Biochemist: The target is a HalX domain-containing protein, with this sequence: MSEDGRPRVLAVDDEPNVAKAYAIYLKEAYDVETATDGESALAAVDDSIDVVLLDRRMPDLTGDEVLRRLRDRGYDGQVALITAVDPQLDVLELDCDLYLTKPVTKADLVDAVDQLVQVGQYDGRVREQFRLAQIRVAVEAGVDPSKLATSEEYDALLERLAELSEQTEAVAELMHEETFAAAFRDLPDPSGT

The starting minibinder is: SEKIKMYEERLEKTIIFIDFLADKLENMPDKESPKYKFLASRYELLREDKFIQQFLILVLKAQ

Computed backbone of the complex, before any changes:
């Protein structure tokens, strides 16, 4: 997090115009840095970077390898893979928090980064549930149901999500009902002309 | 289902209020006034609840 309290984002893509576009999309809310290869991404990430947006296909190091190295050295921030490659079963083994398929609109990117920043404020159980649910959505969109049906990793993901949902859903519903009521109290109606 | 639709409708209203408050806060001249602090507090509550609603929708769709 930057010194002024704004979350810090590193956008990594080997196409400089793509990295610059992400920085432009995000600059109103976030402090954004860019990197155009895997080695410079590894050099730029430290504990002050809250979110990494990472392309999977880069010529020097793949995003998968960058992610693995970041996690091996103890980087615990949020990582989204953003790529033209549809998710396959290998995504179940990656330690990313979100998988986005290009093209990504400004609105979708801003929303994704905001979600990653918000989930980072929660304890590990909520963070794990968010990650597993996002990965489930990604693999179900990209992988044949017959291949998913025979994947032990996918079955384990579903079982773990069911466990987490029993523990968190009721609490999240209660938090929502209380926050929703409080947030709108005494506010002017924006739908008025 | 019905819960998902309910949360999606609430989320849309929440986003409208967030955008409304963000614009209003940006244009207020006195960032230390009680009115500013009240609206900023509600803006932060709406942002937190936006995430909770997104999380509930995500979890329910994953079932």
């Amino acid at each position: 997090m930057s010194e002024d309290g704004r979350p810090r984002v590193l956008a990594v893509d080997d196409e400089p115009n793509v990295a610059k576009a992400y920085a432009i999309y995000l600059k109103e809310a976030y402090d954004v840095e860019t990197a155009t290869d895997g080695e410079s991404a590894l050099a730029a990430v430290d504990d002050s970077i809250d979110v990494v947006l990472l392309d999977r296909r880069m010529p020097d190091l793949t995003g998968d390898e960058v992610l693995r190295r970041l996690r091996d050295r103890g980087y615990d921030g949020q990582v989204a893979l953003i790529t033209a490659v549809d998710p396959q079963l290998d995504v179940l083994e990656l330690d990313c928090d979100l998988y986005l398929t290009k093209p990504v609109t400004k609105a979708d990117l801003v929303d994704a980064v905001d979600q990653l920043v918000q989930v980072g404020q929660y304890d590990g159980r909520v963070r794990e549930q968010f990650r597993l649910a996002q990965i489930r959505v990604a693999v179900e969109a990209g992988v044949d149901p017959s291949k998913l049906a025979t994947s032990e990793e996918y079955d384990a993901l579903l079982e773990r999500l069911a466990e987490l949902s029993e523990q968190t859903e009721a609490v999240a519903e209660l938090m929502h009902e209380e926050t929703f009521a409080a947030a709108f109290r005494d506010l002017p109606d924006p739908s008025g002309t | 289902s019905e819960k998902i639709k309910m949360y999606e409708e609430r989320l849309e209203k929440t986003i409208i209020f967030i955008d409304f408050l963000a614009d209003k806060l940006e244009n207020m001249p006195d960032k230390e006034s009680p009115k500013y602090k009240f609206l900023a507090s509600r803006y932060e509550l709406l942002r937190e609840d936006k995430f909770i609603q997104q999380f509930l929708i995500l979890v329910l769709k994953a079932q």

Structural biologist: All structures and binding outcomes here are computed predictions, not laboratory measurements.

Biochemist: The first trial changes the binder's F to W at position 17, R to V at 47 and F to M at 51. What happens?

Structural biologist: F17, in the binder's first helix, rests against the target's F184, L187 and P190. In the second helix, R47 forms a salt bridge with target D114, and F51 sits among target Q118, V119, Y122 and F130. The variant ranks worse and is dropped. It cannot be placed reliably on the target, and no single change can be blamed.

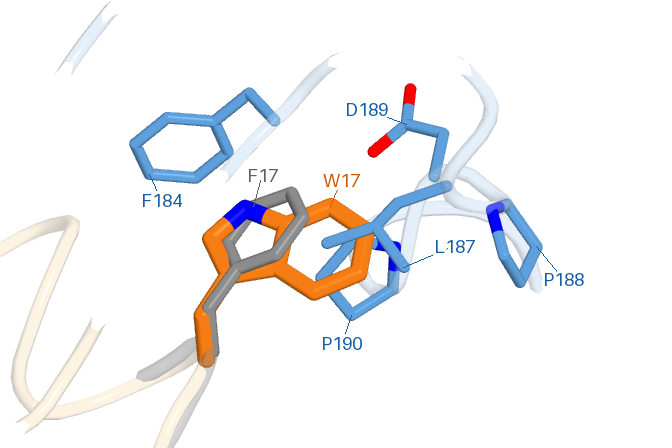
F to W at binder position 17, overlaid on the earlier pose, with the old side chain gray, the new one orange and target residues including F184, L187 and P190 blue. These views use one predicted model apiece and draw its polar contacts as dashes; only those that persist from model to model count as bonds in the text.

Biochemist: What about K to M at position 3?

Structural biologist: K3, near the start of the binder's first helix, makes a salt bridge with target E173. The change brings a large predicted gain, and this becomes the working design. M3 has no steady partner, but binder R10 gains a hydrogen bond to the backbone of target M175, while binder K13 and I16 reach target F180 and P190, respectively. Binder R42 and L45 lose contacts with target A182, and R42 escapes the like charge of target R185. The benefit may come from this resettling of the interface.

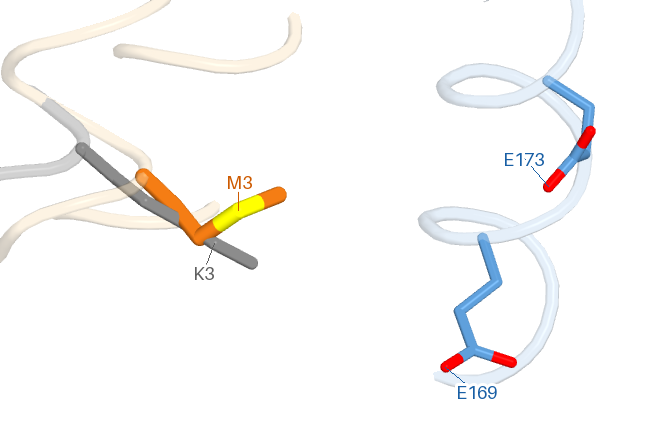
K to M at binder position 3, with target E169 and E173.

Biochemist: Next come R to S at position 47, K to H at 50 and F to W at 51.

Structural biologist: Binder R47 and K50 pair with the target's acidic D114 and D111, while binder F51 contacts target Q115, Q118, V119, Y122 and F130. The result is a predicted loss. Both salt bridges disappear, and the tryptophan hydrogen bonds to the backbone of target Q115 but leaves F130. Losing the charge pairs is a plausible cause, though the changes are not separated.

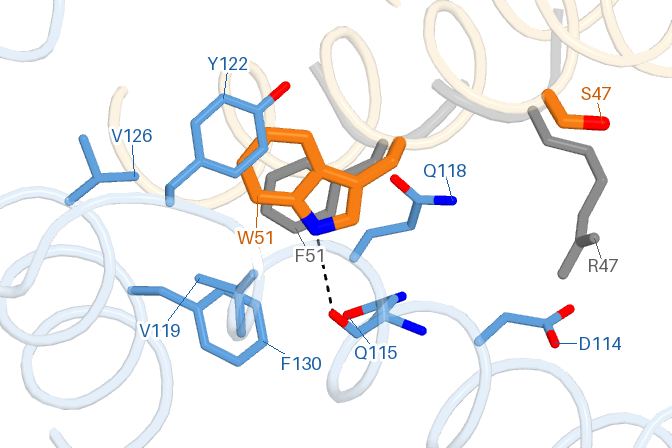
F to W at binder position 51 and R to S at 47, with target residues including D114, Q115, Y122 and F130.

Biochemist: How does D to F at position 49 fare?

Structural biologist: D49, in the binder's second helix, lies against target M175. This variant ranks far worse, with no dependable bound arrangement. The ring may be hard to accommodate in this particular sequence, but there are no contacts to show why.

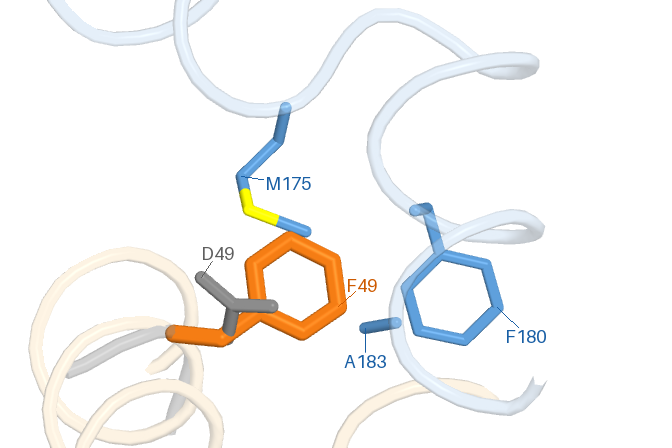
D to F at binder position 49, overlaid on the earlier pose, with target M175, F180 and A183.

Biochemist: And R to F at position 10?

Structural biologist: Binder R10 hydrogen bonds to the target's M175 backbone, forms a salt bridge with its E177 and leans on its F180. The predicted loss is large, and the binder's placement becomes uncertain. Phenylalanine offers a nonpolar surface but neither charge nor hydrogen bond donors, which probably matter here.

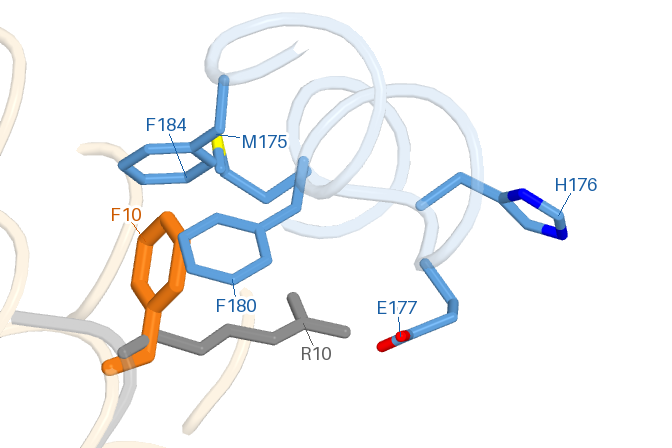
R to F at binder position 10, overlaid on the earlier pose, with target residues including M175, E177 and F180.

Biochemist: What if Y at position 7, I at 16 and F at 51 all become W?

Structural biologist: Binder Y7 only grazes target A172, binder I16 meets target P190, and binder F51 occupies the patch around target V119 and F130. Together the changes rank far worse, and no trustworthy complex emerges. Added bulk could be responsible, but where is unclear.

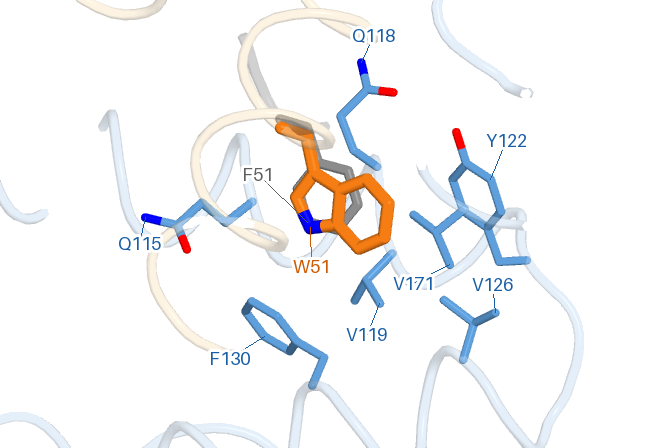
F to W at binder position 51, with target residues including V119, Y122 and F130.

Biochemist: Another trial combines F to R at position 17, R to K at 42 and D to L at 49.

Structural biologist: Binder F17 covers target F184, L187 and P190, and binder D49 touches target M175. Binder R42 hydrogen bonds to the target backbone at A183 and R185 and lies along A183 and L187. This is a large predicted loss, without a reliable placement. A charge on the nonpolar patch could hurt, as could losing arginine's branched hydrogen bonding group.

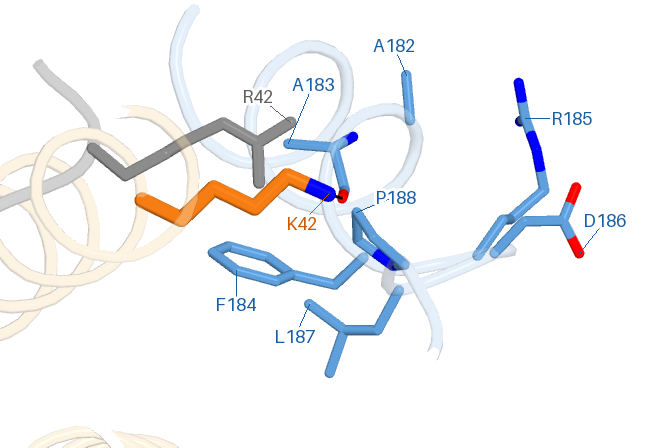
R to K at binder position 42, with target residues including A183, R185 and L187.

Biochemist: What does Q to H at position 53 do?

Structural biologist: Q53, in the binder's second helix, contacts target M175 and F180. Histidine ranks better and joins M3 in the working design. Its partners are the same, so the contacts alone don't explain the gain. Perhaps a flat, less flexible ring fits better against methionine and phenylalanine.

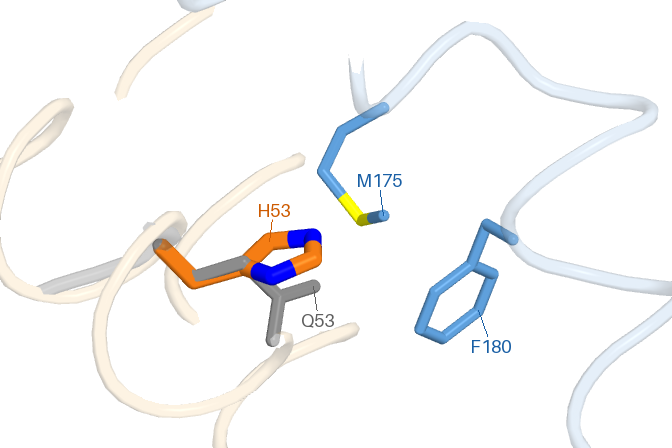
Q to H at binder position 53, with target M175 and F180.

Biochemist: And L to V at position 46?

Structural biologist: Binder L46 reaches from the second helix to target F184. Valine produces a large predicted loss. It touches target A183 instead, while binder K13 and I16 lose target F180 and P190, and binder R10 shifts its hydrogen bond from target M175 to H176. The shorter side chain seems unable to reach F184, letting the binder settle differently.

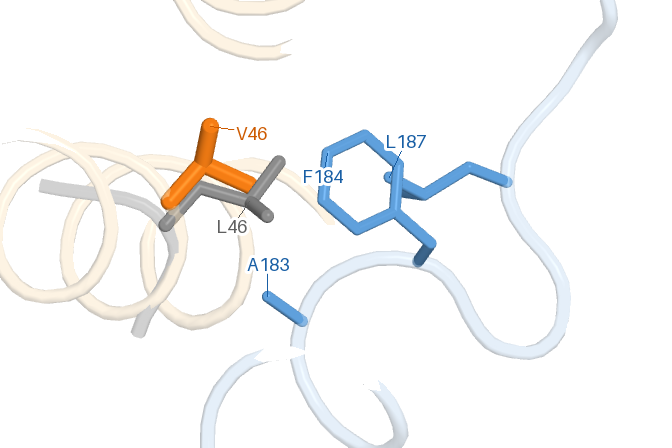
L to V at binder position 46, with target A183, F184 and L187.

Biochemist: How about V to T at position 59?

Structural biologist: V59, late in the binder's second helix, sits against target Q129 and T168. The ranking is about the same, so the working design keeps valine. Threonine retains both contacts and hydrogen bonds to target T168, which binder L56 now touches too. The new bond may only repay the cost of taking a hydroxyl out of water.

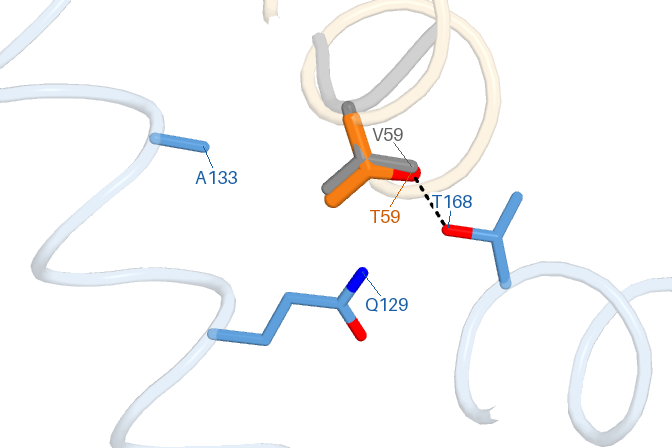
V to T at binder position 59, with target Q129, A133 and T168.

Biochemist: Now take F to L at position 17, E to L at 48 and V to N at 59.

Structural biologist: Binder F17 lies on target F184, L187 and P190, binder E48 just brushes target Q118, and binder V59 meets target Q129 and T168. The combination ranks far worse, and its bound geometry is unresolved. Removing the aromatic ring may contribute, but so may either other change.

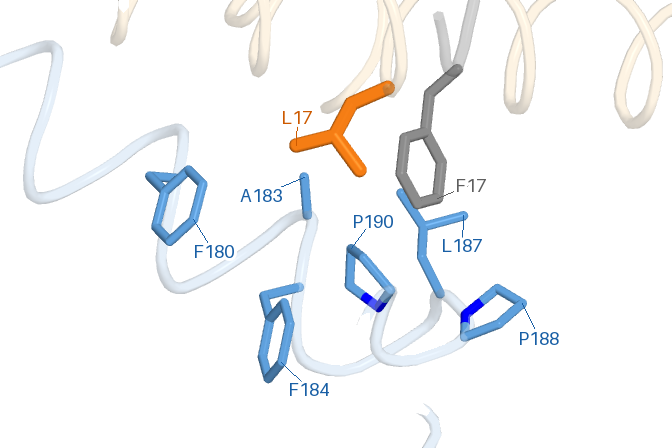
F to L at binder position 17, with target residues including F184, L187 and P190.

Biochemist: What follows from I to V at position 16, F to W at 17 and R to V at 42?

Structural biologist: All three original residues face the target's C-terminal stretch: the isoleucine at P190, the phenylalanine at F184, L187 and P190, and the arginine at A183, R185 and L187. A large predicted loss follows, with no credible docking. Valine cannot replace arginine's hydrogen bonds, although altered packing could matter as much.

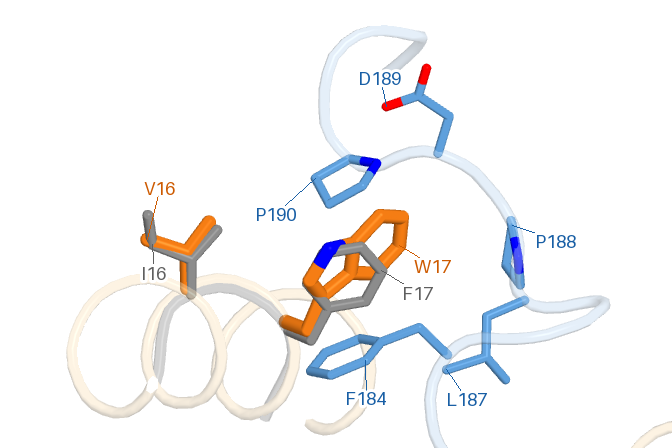
F to W at binder position 17 and I to V at 16, overlaid on the earlier pose, with target residues including F184, L187 and P190.

Biochemist: And D to Q at position 49?

Structural biologist: Binder D49 still touches target M175. Glutamine leaves the ranking essentially level and is not kept. It makes the same contact, suggesting that the negative charge is dispensable.

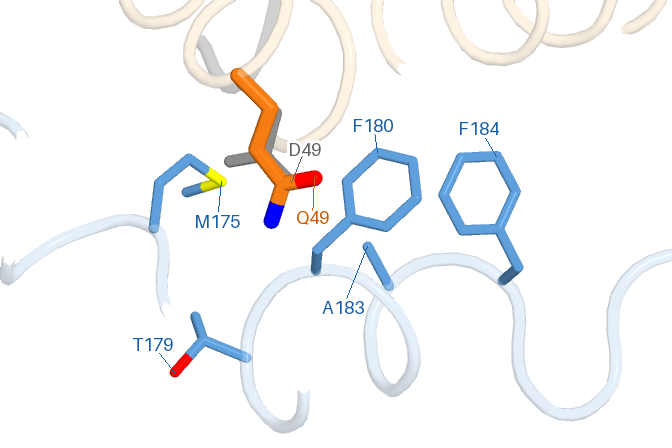
D to Q at binder position 49, with target residues including M175, T179 and F180.

Biochemist: What about F to Y at position 17, D to F at 49 and V to T at 59?

Structural biologist: Beforehand, position 17 contacts target F184, L187 and P190, position 49 target M175, and position 59 target Q129 and T168. The trial yields a predicted gain, and all three changes enter the working design. Binder Y17 keeps the same partners, while binder F49 spreads across target M175, T179, F180 and A183. Target T168 gains a hydrogen bond from binder T59 and a contact with binder L56, though binder I52 loses target L174.

Broader nonpolar packing may help, but F49 alone ranks far worse in the earlier background lacking H53, and T59 alone is neutral. The benefit apparently depends on context, and no one change can take the credit.

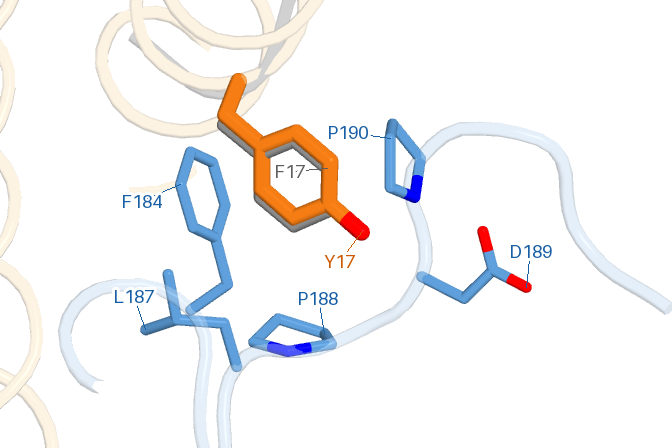
F to Y at binder position 17, with target residues including F184, L187 and P190.

Biochemist: How does R to I at position 42 do?

Structural biologist: Binder R42 still hydrogen bonds to the target backbone at A183 and R185 and touches L187. Isoleucine ranks far worse and leaves the binder without a convincing placement. Its side chain cannot donate hydrogen bonds, a likely reason, and both earlier variants lacking this arginine also fare badly.

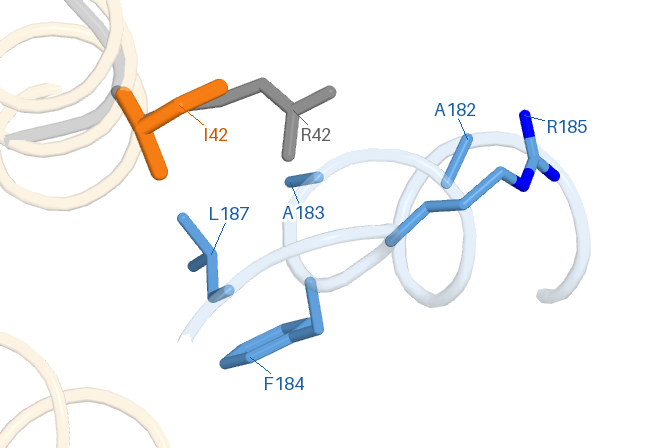
R to I at binder position 42, overlaid on the earlier pose, with target residues including A183, R185 and L187.

Biochemist: And Y to W at position 7 by itself?

Structural biologist: Binder Y7 makes only glancing contact with target A172. The change is a predicted loss. Tryptophan settles against target A172 and M175, but binder R10 loses its salt bridge with target E177. The extra packing may be worth less than that charge pair.

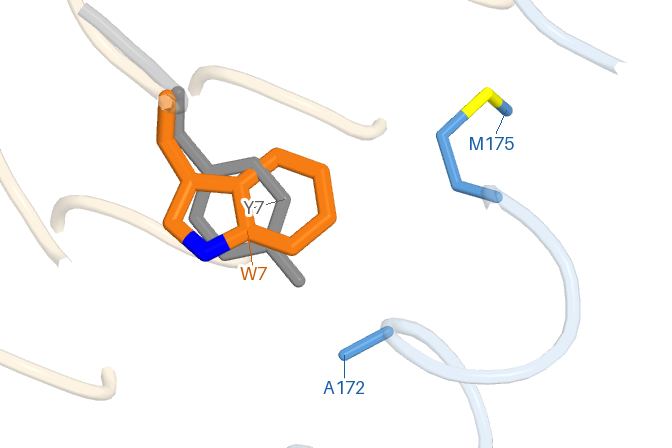
Y to W at binder position 7, with target A172 and M175.

Biochemist: Which design is best overall?

Structural biologist: The one carrying K to M at position 3, F to Y at 17, D to F at 49, Q to H at 53 and V to T at 59. It ranks far better than the start, and its interface is predicted with confidence. Its sequence is: SEMIKMYEERLEKTIIYIDFLADKLENMPDKESPKYKFLASRYELLREFKFIHQFLILTLKAQ

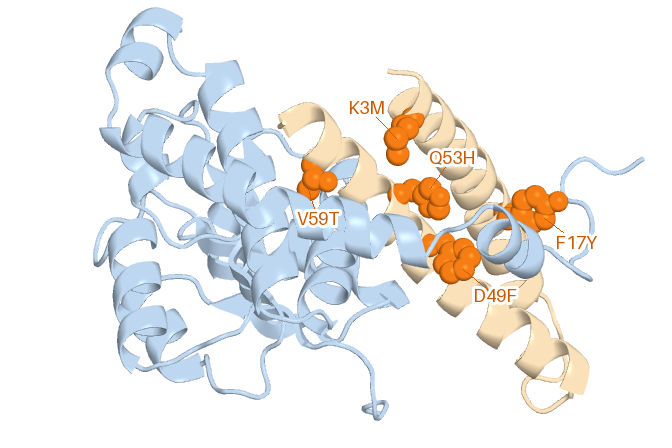
The whole final complex, with the target pale blue, the binder pale orange and side chains that differ from the start as orange spheres.

Biochemist: So what does this target want from a binder?

Structural biologist: The predictions favor nonpolar coverage of the target from M175 to P190. On the binder, that means phenylalanine or tyrosine at 17, leucine at 46 to reach target F184, and histidine at 53 against target M175 and F180. Arginines at 10 and 42 add hydrogen bonds to the target backbone, the former also pairing with target E177.

Elsewhere, they favor positive residues at binder positions 47 and 50, opposite target D114 and D111, and phenylalanine at 51 near target V119 and F130, though that evidence comes only from combined changes. Methionine is preferred to lysine at 3, despite having no steady contact. Position 59 accepts valine or threonine, and 49 accepts aspartate or glutamine, with phenylalanine succeeding only alongside binder Y17, H53 and T59.

The predictions argue against replacing the arginines at 10 and 42 or shortening the leucine at 46, and every variant with tryptophan at 7, 17 or 51 ranks worse.